# Designing an antibody Fv against a DUF1652 protein

The target is a DUF1652 domain-containing protein from Pseudomonadaceae.

Target sequence (residues unprefixed): MLSTLELRHIIESAFLPLECTCKAVAEDCLSITIMNNGKTQLHVANVNPSVLIDSNSINRLIADIKSELSLTETRGAQVINRNH

Starting Fv (heavy chain H: and light chain L:, each numbered sequentially): VH: EVQLQESGPSLVKPSQTLSLTCSVTGDSIELIAWSWIRKFPGNKLEYMGYINFDDETYYHPSLKSRISITRDTSKNQYYLQLNSVTTEDTATYYCARYPFEYWGQGTSVTVSS VL: DIVLTQSPATLSVTPGDSVSLSCRASQSVSDRLHWYQQKSHESPRLLIKYTSELESGIPSRFSGSGSGTDFTLSINSVETEDFGMYFCQQNRIAPFTFGGGTKLEIK

The predicted pose of the binder on its target:
């Protein structure tokens, strides 16, 4: 099982070279902030780390976030919430 | 415990290719970014680049024309290839896991005729 | 590239002294500034991450402060095992960069 710190580092590295900050917030949730040129481009709230149990679940989350990130190219900066 | 170990030649002639291997134990290289960093004589550290879990790479702009970082997940190893070396590439080479909490022991490489 | 300027280049102290090491960034790195110690013939060792977070296993005499462009590593009551090189490193904007280092040596 990956620790919360290991999950944070994996998620942050997935968006290199963009600045990505993954922080533990409010009782067992993660928030993910992706910056471009010093400005927030995407913020993902309420990510539940307990469902991120293996490489497949982590890669699916990353793919979903990358899809949302590409949409910000046309829609502007976004905040999304991943209520579970 | 995560451990990284560099291996490769300690002496390379100018104009040749420097090839190094990082062997990782205690962690899988299938996830996260894995980096090469070097320290020149005089204690100057240079970040060279990374290979990410999806095989995307980043290279320092000054090295971009002659660096290659690859991996073999079945061996849990990743590699540095630096082409057309000069004496200015003489350094201690480190492998490191992002965000650089784990480093290899370093391998000293001299570029000399 | 973001240039990190460390000062002083060399700091000579007696065990028991308290010291501060400076790192200045050429542009803001937010809190993405980290401190490493490197002793002779060893790999860099992470001391402080994200400006002020003490890495697990690092003695509490080490602390970090600052923000944006100006950062400080403080060592309260230097011990003999603390002598060596200290580097700051930023990972906000690629290419990631290191400072030129401060040598902490016995007076």
């Amino acid at each position: 099982m990956l620790s919360t710190l290991e999950l944070r580092h994996i998620i942050e590295s997935a968006f290199l070279p963009l600045e990505c900050t993954c922080k533990a917030v409010a009782e067992d949730c993660l928030s993910i902030t992706i910056m471009n040129n010093g400005k927030t481009q995407l913020h993902v709230a309420n990510v539940n780390p307990s469902v991120l149990i293996d490489s497949n679940s982590i890669n699916r989350l990353i793919a979903d976030i990358k899809s949302e990130l590409s949409l910000t190219e046309t829609r502007g900066a976004q905040v999304i919430n991943r209520n579970h | 415990e995560v451990q990284l170990q560099e291996s490769g030649p300690s002496l390379v002639k100018p104009s040749q290719t420097l090839s190094l291997t990082c062997s990782v134990t205690g962690d899988s290289i299938e996830l996260i970014a894995w980096s090469w960093i070097r320290k020149f004589p005089g204690n100057k550290l240079e970040y060279m680049g990374y290979i990410n879990f999806d095989d995307e790479t980043y290279y320092h702009p000054s090295l971009k024309s002659r660096i290659s970082i690859t991996r073999d997940t079945s061996k849990n190893q990743y590699y540095l290839q630096l082409n057309s070396v000069t004496t200015e590439d003489t350094a201690t080479y480190y492998c490191a896991r992002y965000p650089f909490e784990y480093w290899g022991q370093g391998t000293s490489v001299t570029v000399s005729s | 590239d973001i240039v990190l300027t460390q000062s002083p280049a060399t700091l000579s102290v007696t065990p028991g002294d308290s010291v501060s090491l400076s790192c200045r960034a050429s542009q803001s790195v937010s809190d993405r500034l980290h401190w490493y110690q490197q002793k002779s013939h060893e790999s860099p060792r992470l001391l402080i991450k994200y400006t002020s977070e003490l890495e697990s296993g690092i003695p509490s005499r080490f602390s970090g402060s600052g923000s944006g462009t100006d950062f400080t590593l403080s060592i309260n009551s230097v011990e003999t095992e603390d002598f060596g090189m200290y580097f700051c490193q930023q990972n906000r904007i690629a290419p990631f960069t290191f400072g030129g280092g401060t040598k902490l040596e016995i007076k």

All structures and binding outcomes here are computed rather than measured.

## Trial 1

Problem: With H:tyrosine 50 to serine, H:asparagine 52 to valine and L:tyrosine 50 to phenylalanine, would the starting complex be more or less stable?

Solution: About equally stable, by prediction, so the starting design remains the reference, the best so far. Hydrogen bonds disappear from H:Tyr50 to the Leu16 backbone, H:Asn52 to the Ser13 backbone, L:Tyr50 to Glu12 and L:Arg32 to the Cys20 backbone. The contacts do not explain why this costs so little.

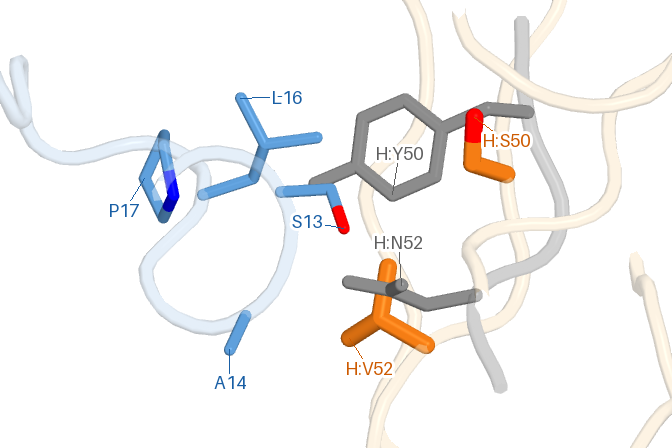
H:asparagine 52 to valine and H:tyrosine 50 to serine near Ser13 and Leu16, with old side chains gray, new ones orange and target residues blue. Throughout, dashed lines are the polar contacts of just the one model drawn; the discussion ignores those that don't recur across predictions.

## Trial 2

Problem: What is the expected outcome of H:isoleucine 32 to leucine, H:aspartate 54 to glutamate and L:arginine 92 to isoleucine?

Solution: Probably diminished binding. In the reference, H:Ile32 rests on Ile10, while H:Asp54 and L:Arg92 form salt bridges with Lys66 and Glu19, respectively. Uncharged L:Ile92 cannot keep its bridge, but the variant has no reliable pose and no single replacement can be blamed.

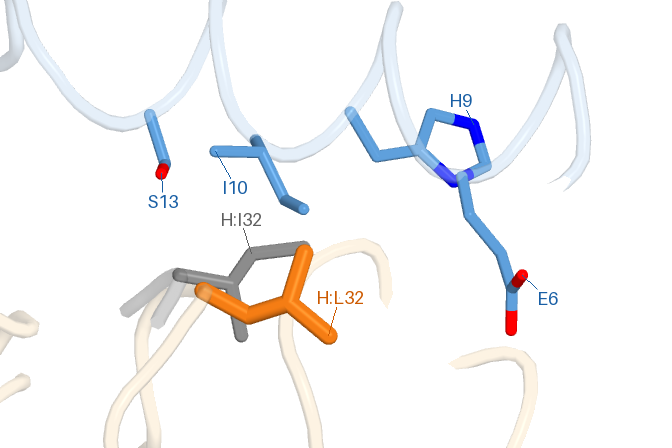
H:isoleucine 32 to leucine, overlaid on the earlier pose near His9 and Ile10.

## Trial 3

Problem: Does the L:alanine 94 to valine variant bind more tightly than the reference?

Solution: Yes, it is predicted to bind far more tightly and becomes the reference. Both side chains only graze Pro17 from CDR-L3. Elsewhere, H:Tyr98 gains packing against Glu12, and H:Tyr50 loses its hydrogen bond to Leu16. Bulkier valine may adjust how the Fv sits, though its own contact hardly explains the gain.

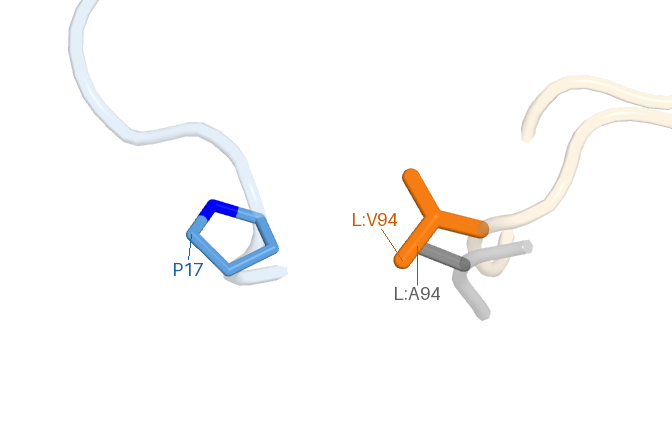
L:alanine 94 to valine beside Pro17.

## Trial 4

Problem: Would H:asparagine 52 to lysine, H:tyrosine 102 to leucine and L:phenylalanine 96 to leucine be expected to raise or lower binding?

Solution: Lower it sharply, most likely. In the reference, H:Asn52 bonds to the Ser13 backbone, L:Phe96 lies against Leu16 and H:Tyr102 makes no lasting contact. The variant cannot be placed with confidence, leaving the cause open.

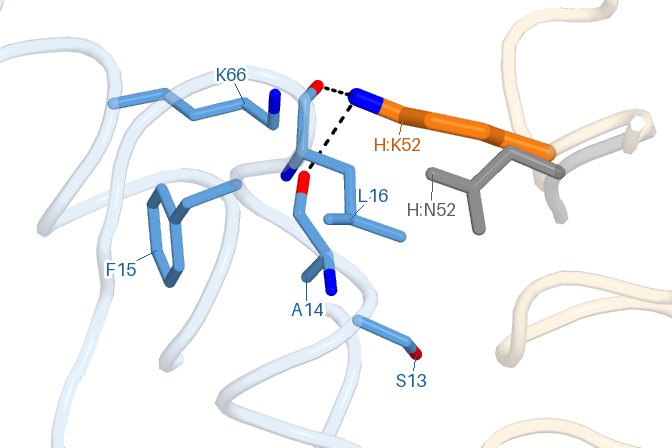
H:asparagine 52 to lysine near Ser13, Leu16 and Lys66.

## Trial 5

Problem: Is H:isoleucine 32 to glutamine worth making?

Solution: Probably not; binding is predicted to fall steeply. This CDR-H1 isoleucine sits against His9 and Ile10 on a target helix. Glutamine yields no dependable pose; its polar amide plausibly makes a poor partner for nonpolar Ile10.

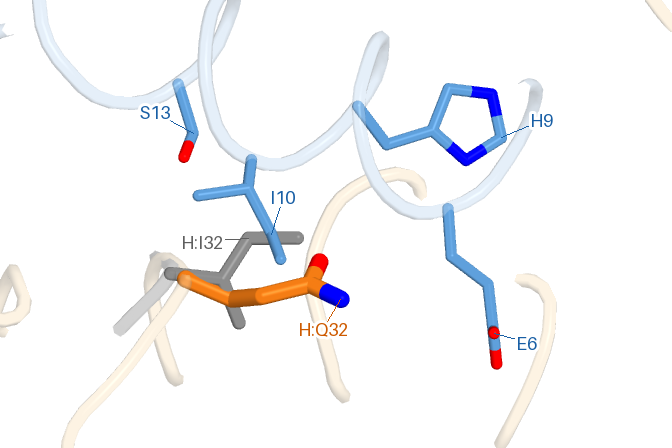
H:isoleucine 32 to glutamine near His9 and Ile10.

## Trial 6

Problem: Would H:phenylalanine 53 to histidine, H:phenylalanine 100 to leucine and L:arginine 32 to lysine be a step backward?

Solution: No, a predicted step forward, and all three enter the reference. H:His53 keeps phenylalanine's packing against Ala14, and neither residue at H:100 steadily touches the target. L:Lys32 retains arginine's hydrogen bond to the Cys20 backbone but drops its salt bridge with Glu12. These contacts reveal no clear source for the gain.

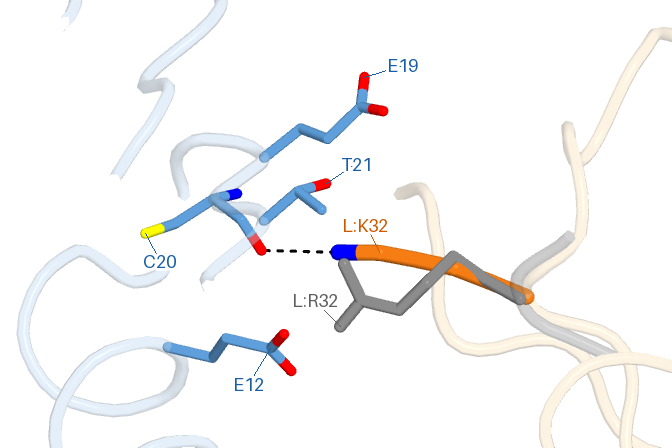
L:arginine 32 to lysine near Glu12, Cys20 and Thr21.

## Trial 7

Problem: With H:tyrosine 50 to serine alone, would the complex be more or less stable?

Solution: Much less stable, by prediction. The CDR-H2 tyrosine covers Leu16, which little serine scarcely reaches. H:Tyr98 also loses its hold on His9 and Glu12, although H:His53 picks up Ile62. Trial 1 tolerated this replacement alongside others, so the ring's value seems to depend on its surroundings.

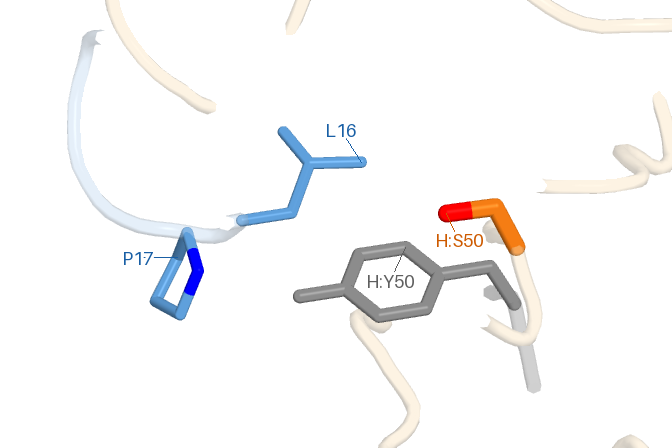
H:tyrosine 50 to serine beside Leu16 and Pro17.

## Trial 8

Problem: What is the expected outcome of H:isoleucine 32 to tyrosine, H:alanine 33 to threonine and L:phenylalanine 96 to glutamate?

Solution: Greatly diminished binding is predicted. H:Tyr32 keeps Ile10 but loses His9. H:Thr33 packs and bonds with Ser13, where alanine bonded through its backbone, while H:Asn52 loses its own bond there. L:Glu96 gives up the Leu16 contact and puts a charge near a nonpolar patch. Any of these could contribute.

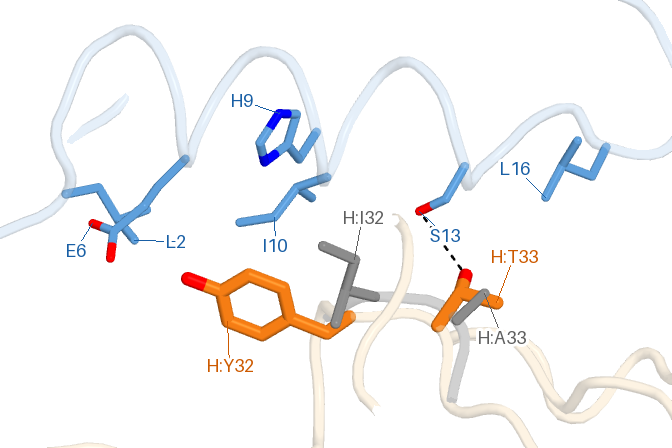
H:isoleucine 32 to tyrosine and H:alanine 33 to threonine near Ile10 and Ser13.

## Trial 9

Problem: With H:glutamate 30 to glutamine, H:arginine 97 to asparagine and L:phenylalanine 96 to tryptophan, does the Fv bind more tightly?

Solution: No; modelled binding is far weaker. H:Gln30 loses a faint contact with Ser55, and neutral H:Asn97 loses arginine's salt bridge with Glu6. L:Trp96 still meets Leu16, but nearby L:Val94 comes away from Pro17. A new salt bridge from L:Glu53 to Arg8 apparently cannot compensate.

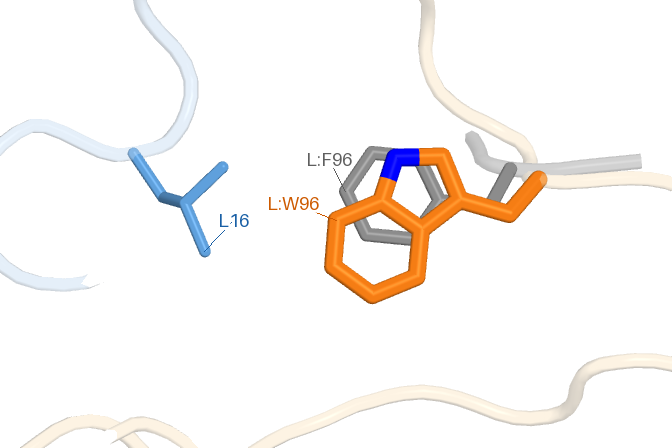
L:phenylalanine 96 to tryptophan beside Leu16.

## Trial 10

Problem: Would H:tyrosine 98 to serine be expected to raise or lower binding?

Solution: Lower it greatly, most likely. This CDR-H3 tyrosine spreads across His9, Glu12, Ser13 and Leu16 and hydrogen-bonds to Glu12. No trustworthy pose emerges for serine, which is presumably too small to cover that face of the helix.

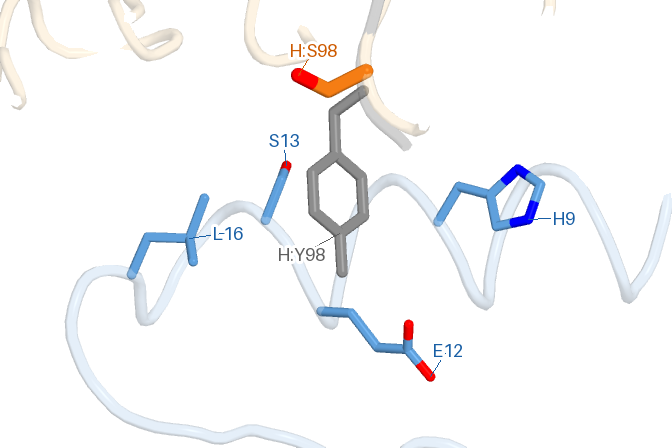
H:tyrosine 98 to serine, overlaid on the earlier pose near His9, Glu12, Ser13 and Leu16.

## Trial 11

Problem: Is H:isoleucine 32 to methionine worth making?

Solution: Probably not; a large fall in binding is predicted. Methionine keeps Ile10 but loses His9. H:Tyr98 also leaves His9, and the H:Ala33 backbone no longer bonds to Ser13. Being nonpolar seems insufficient here; isoleucine's compact, branched shape may help seat its neighbours.

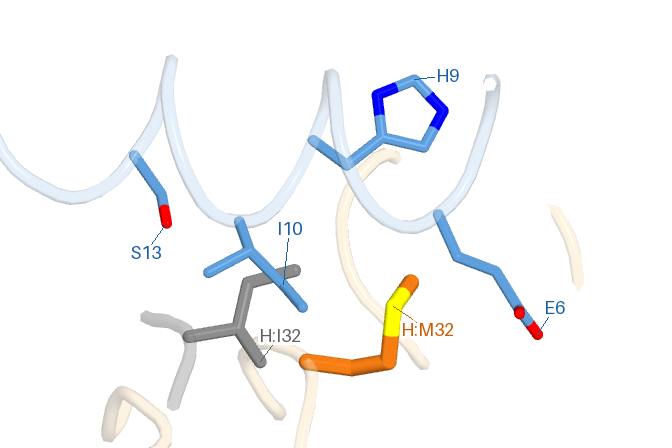
H:isoleucine 32 to methionine near His9, Ile10 and Ser13.

## Trial 12

Problem: Would L:asparagine 91 to phenylalanine be a step backward?

Solution: No, it is a predicted step forward and joins the reference. The CDR-L3 asparagine has no persistent contact, and phenylalanine only brushes Glu12, but L:Tyr50 now packs against His9. The ring may help indirectly, filling space and supporting neighbouring side chains.

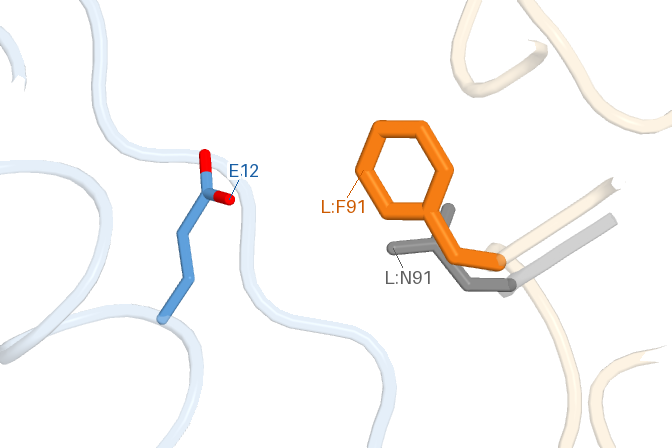
L:asparagine 91 to phenylalanine beside Glu12.

## Trial 13

Problem: With H:tyrosine 98 to isoleucine, would the complex be more or less stable?

Solution: Far less stable, as modelled. Of tyrosine's partners, isoleucine keeps only His9. The pose shifts, creating polar links from CDR-H2 to Ser13, Asn59 and Lys66 while CDR-H1 loses contacts with His9, Ile10 and Ser13. A branched side chain apparently cannot stand in for the flat ring.

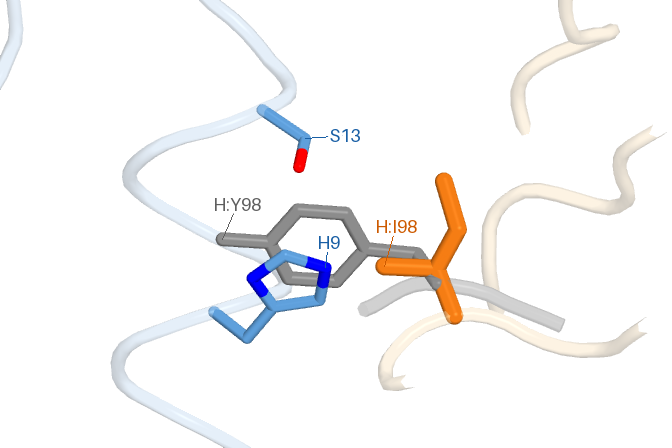
H:tyrosine 98 to isoleucine near His9 and Ser13, with the old binder overlaid on the new pose.

## Trial 14

Problem: What is the expected outcome of L:tyrosine 50 to tryptophan?

Solution: Probably unchanged binding, so the reference keeps tyrosine. That CDR-L2 residue leans on His9 and hydrogen-bonds to Glu12, whereas tryptophan skims both, and L:Lys49 loses Leu5. As in Trial 1, this hydrogen bond looks dispensable when another aromatic ring takes over.

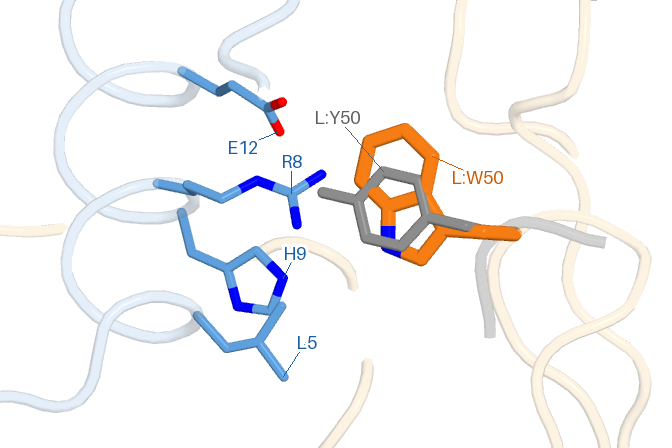
L:tyrosine 50 to tryptophan near Leu5, His9 and Glu12.

## Trial 15

Problem: Does the H:tyrosine 98 to phenylalanine variant bind more tightly than the reference?

Solution: No, predicted binding is essentially unchanged, and tyrosine stays. Phenylalanine lacks the hydrogen bond to Glu12 but preserves the packing across His9, Glu12, Ser13 and Leu16. Since only the hydroxyl is removed, the ring appears to do most of the work.

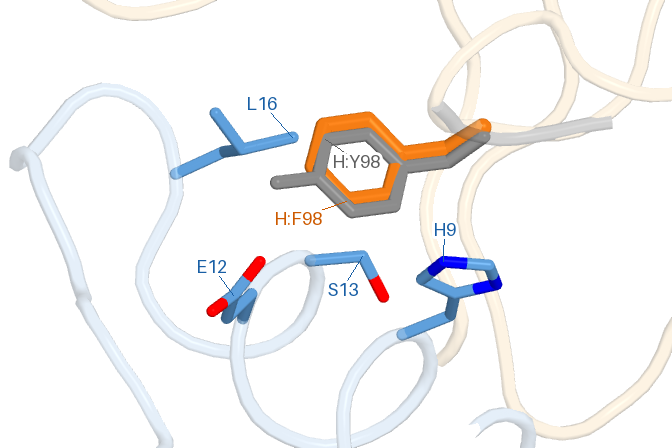
H:tyrosine 98 to phenylalanine near His9, Glu12, Ser13 and Leu16.

## Trial 16

Problem: Would H:alanine 33 to leucine be expected to raise or lower binding?

Solution: Lower it substantially, most likely. Leucine presses against Ser13 and Leu16, but alanine's backbone hydrogen bond to Ser13 is gone. So are the bonds from H:Asn52 to Ser13, H:Tyr98 to Glu12 and H:Glu101 to His9. The extra bulk may hold the helix away from the antibody.

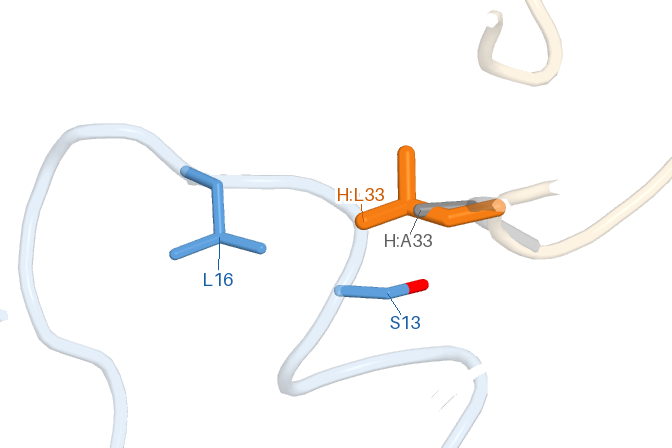
H:alanine 33 to leucine beside Ser13 and Leu16.

## Trial 17

Problem: Is H:tyrosine 98 to leucine worth making?

Solution: Probably not; binding is predicted to drop heavily. Tyrosine spans the surface from His9 to Leu16, while the leucine variant's placement is uncertain. Taken with serine, isoleucine and phenylalanine, this suggests that the position needs a broad aromatic face as well as nonpolar character.

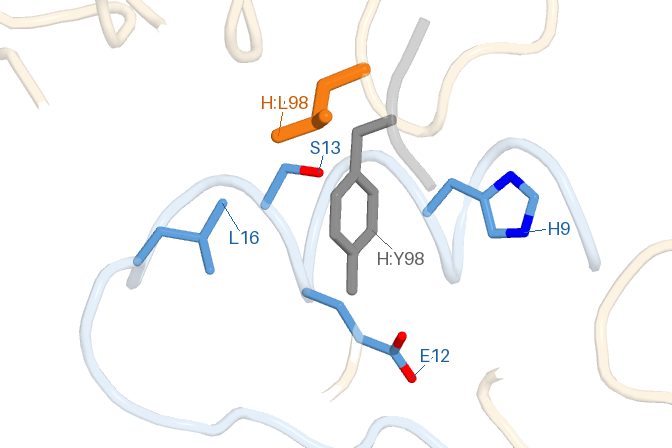
H:tyrosine 98 to leucine near His9, Glu12, Ser13 and Leu16.

## Trial 18

Problem: Would H:isoleucine 32 to phenylalanine, H:aspartate 54 to arginine and L:tyrosine 50 to leucine be a step backward?

Solution: Yes, predicted binding worsens greatly. H:Phe32 keeps Ile10 and reaches Leu2 and Glu6 but leaves His9. L:Leu50 trades His9 and Glu12 for a light touch on Leu5. H:Arg54 lies against Ile62 and Lys66, putting like charges together where aspartate made a salt bridge. Repulsion is a plausible cost, though not isolated here.

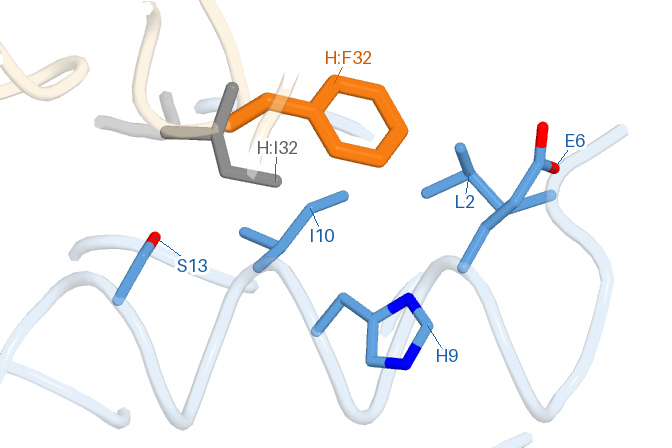
H:isoleucine 32 to phenylalanine near Leu2, Glu6, His9 and Ile10.

## The resulting design

The best design overall is the reference from Trial 12: VH: EVQLQESGPSLVKPSQTLSLTCSVTGDSIELIAWSWIRKFPGNKLEYMGYINHDDETYYHPSLKSRISITRDTSKNQYYLQLNSVTTEDTATYYCARYPLEYWGQGTSVTVSS VL: DIVLTQSPATLSVTPGDSVSLSCRASQSVSDKLHWYQQKSHESPRLLIKYTSELESGIPSRFSGSGSGTDFTLSINSVETEDFGMYFCQQFRIVPFTFGGGTKLEIK

It carries H:phenylalanine 53 to histidine, H:phenylalanine 100 to leucine, L:arginine 32 to lysine, L:asparagine 91 to phenylalanine and L:alanine 94 to valine. Its interface is confidently modelled, and it is predicted to bind far better than the start.

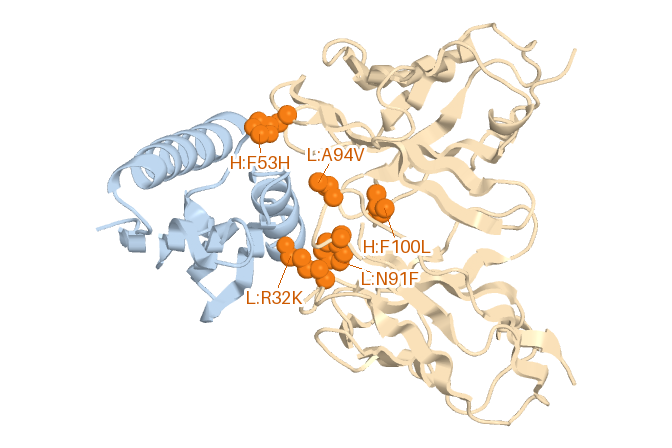
The final complex, with the target pale blue, the binder pale orange and the changed side chains as orange spheres.

## What this target wants

The predictions favor a close fit along the target's His9 to Ser13 helical face and the adjoining Leu16. That means an aromatic ring at H:98, either tyrosine or phenylalanine, with isoleucine at H:32 and small alanine at H:33. H:Tyr50 covers Leu16, though its importance varies with context. In the light chain, nonpolar L:Val94 and L:Phe91 each improve predicted binding, and L:50 tolerates other aromatic rings.

Around this core, the favored design pairs acidic H:Asp54 with Lys66 and basic L:Arg92 with Glu19, and retains H:Arg97 and L:Phe96. These were replaced only in groups, so their individual worth is uncertain.

The predictions argue against removing the ring at H:98, enlarging H:33, putting a polar or flexible side chain at H:32 and, more tentatively, placing a positive charge beside Lys66.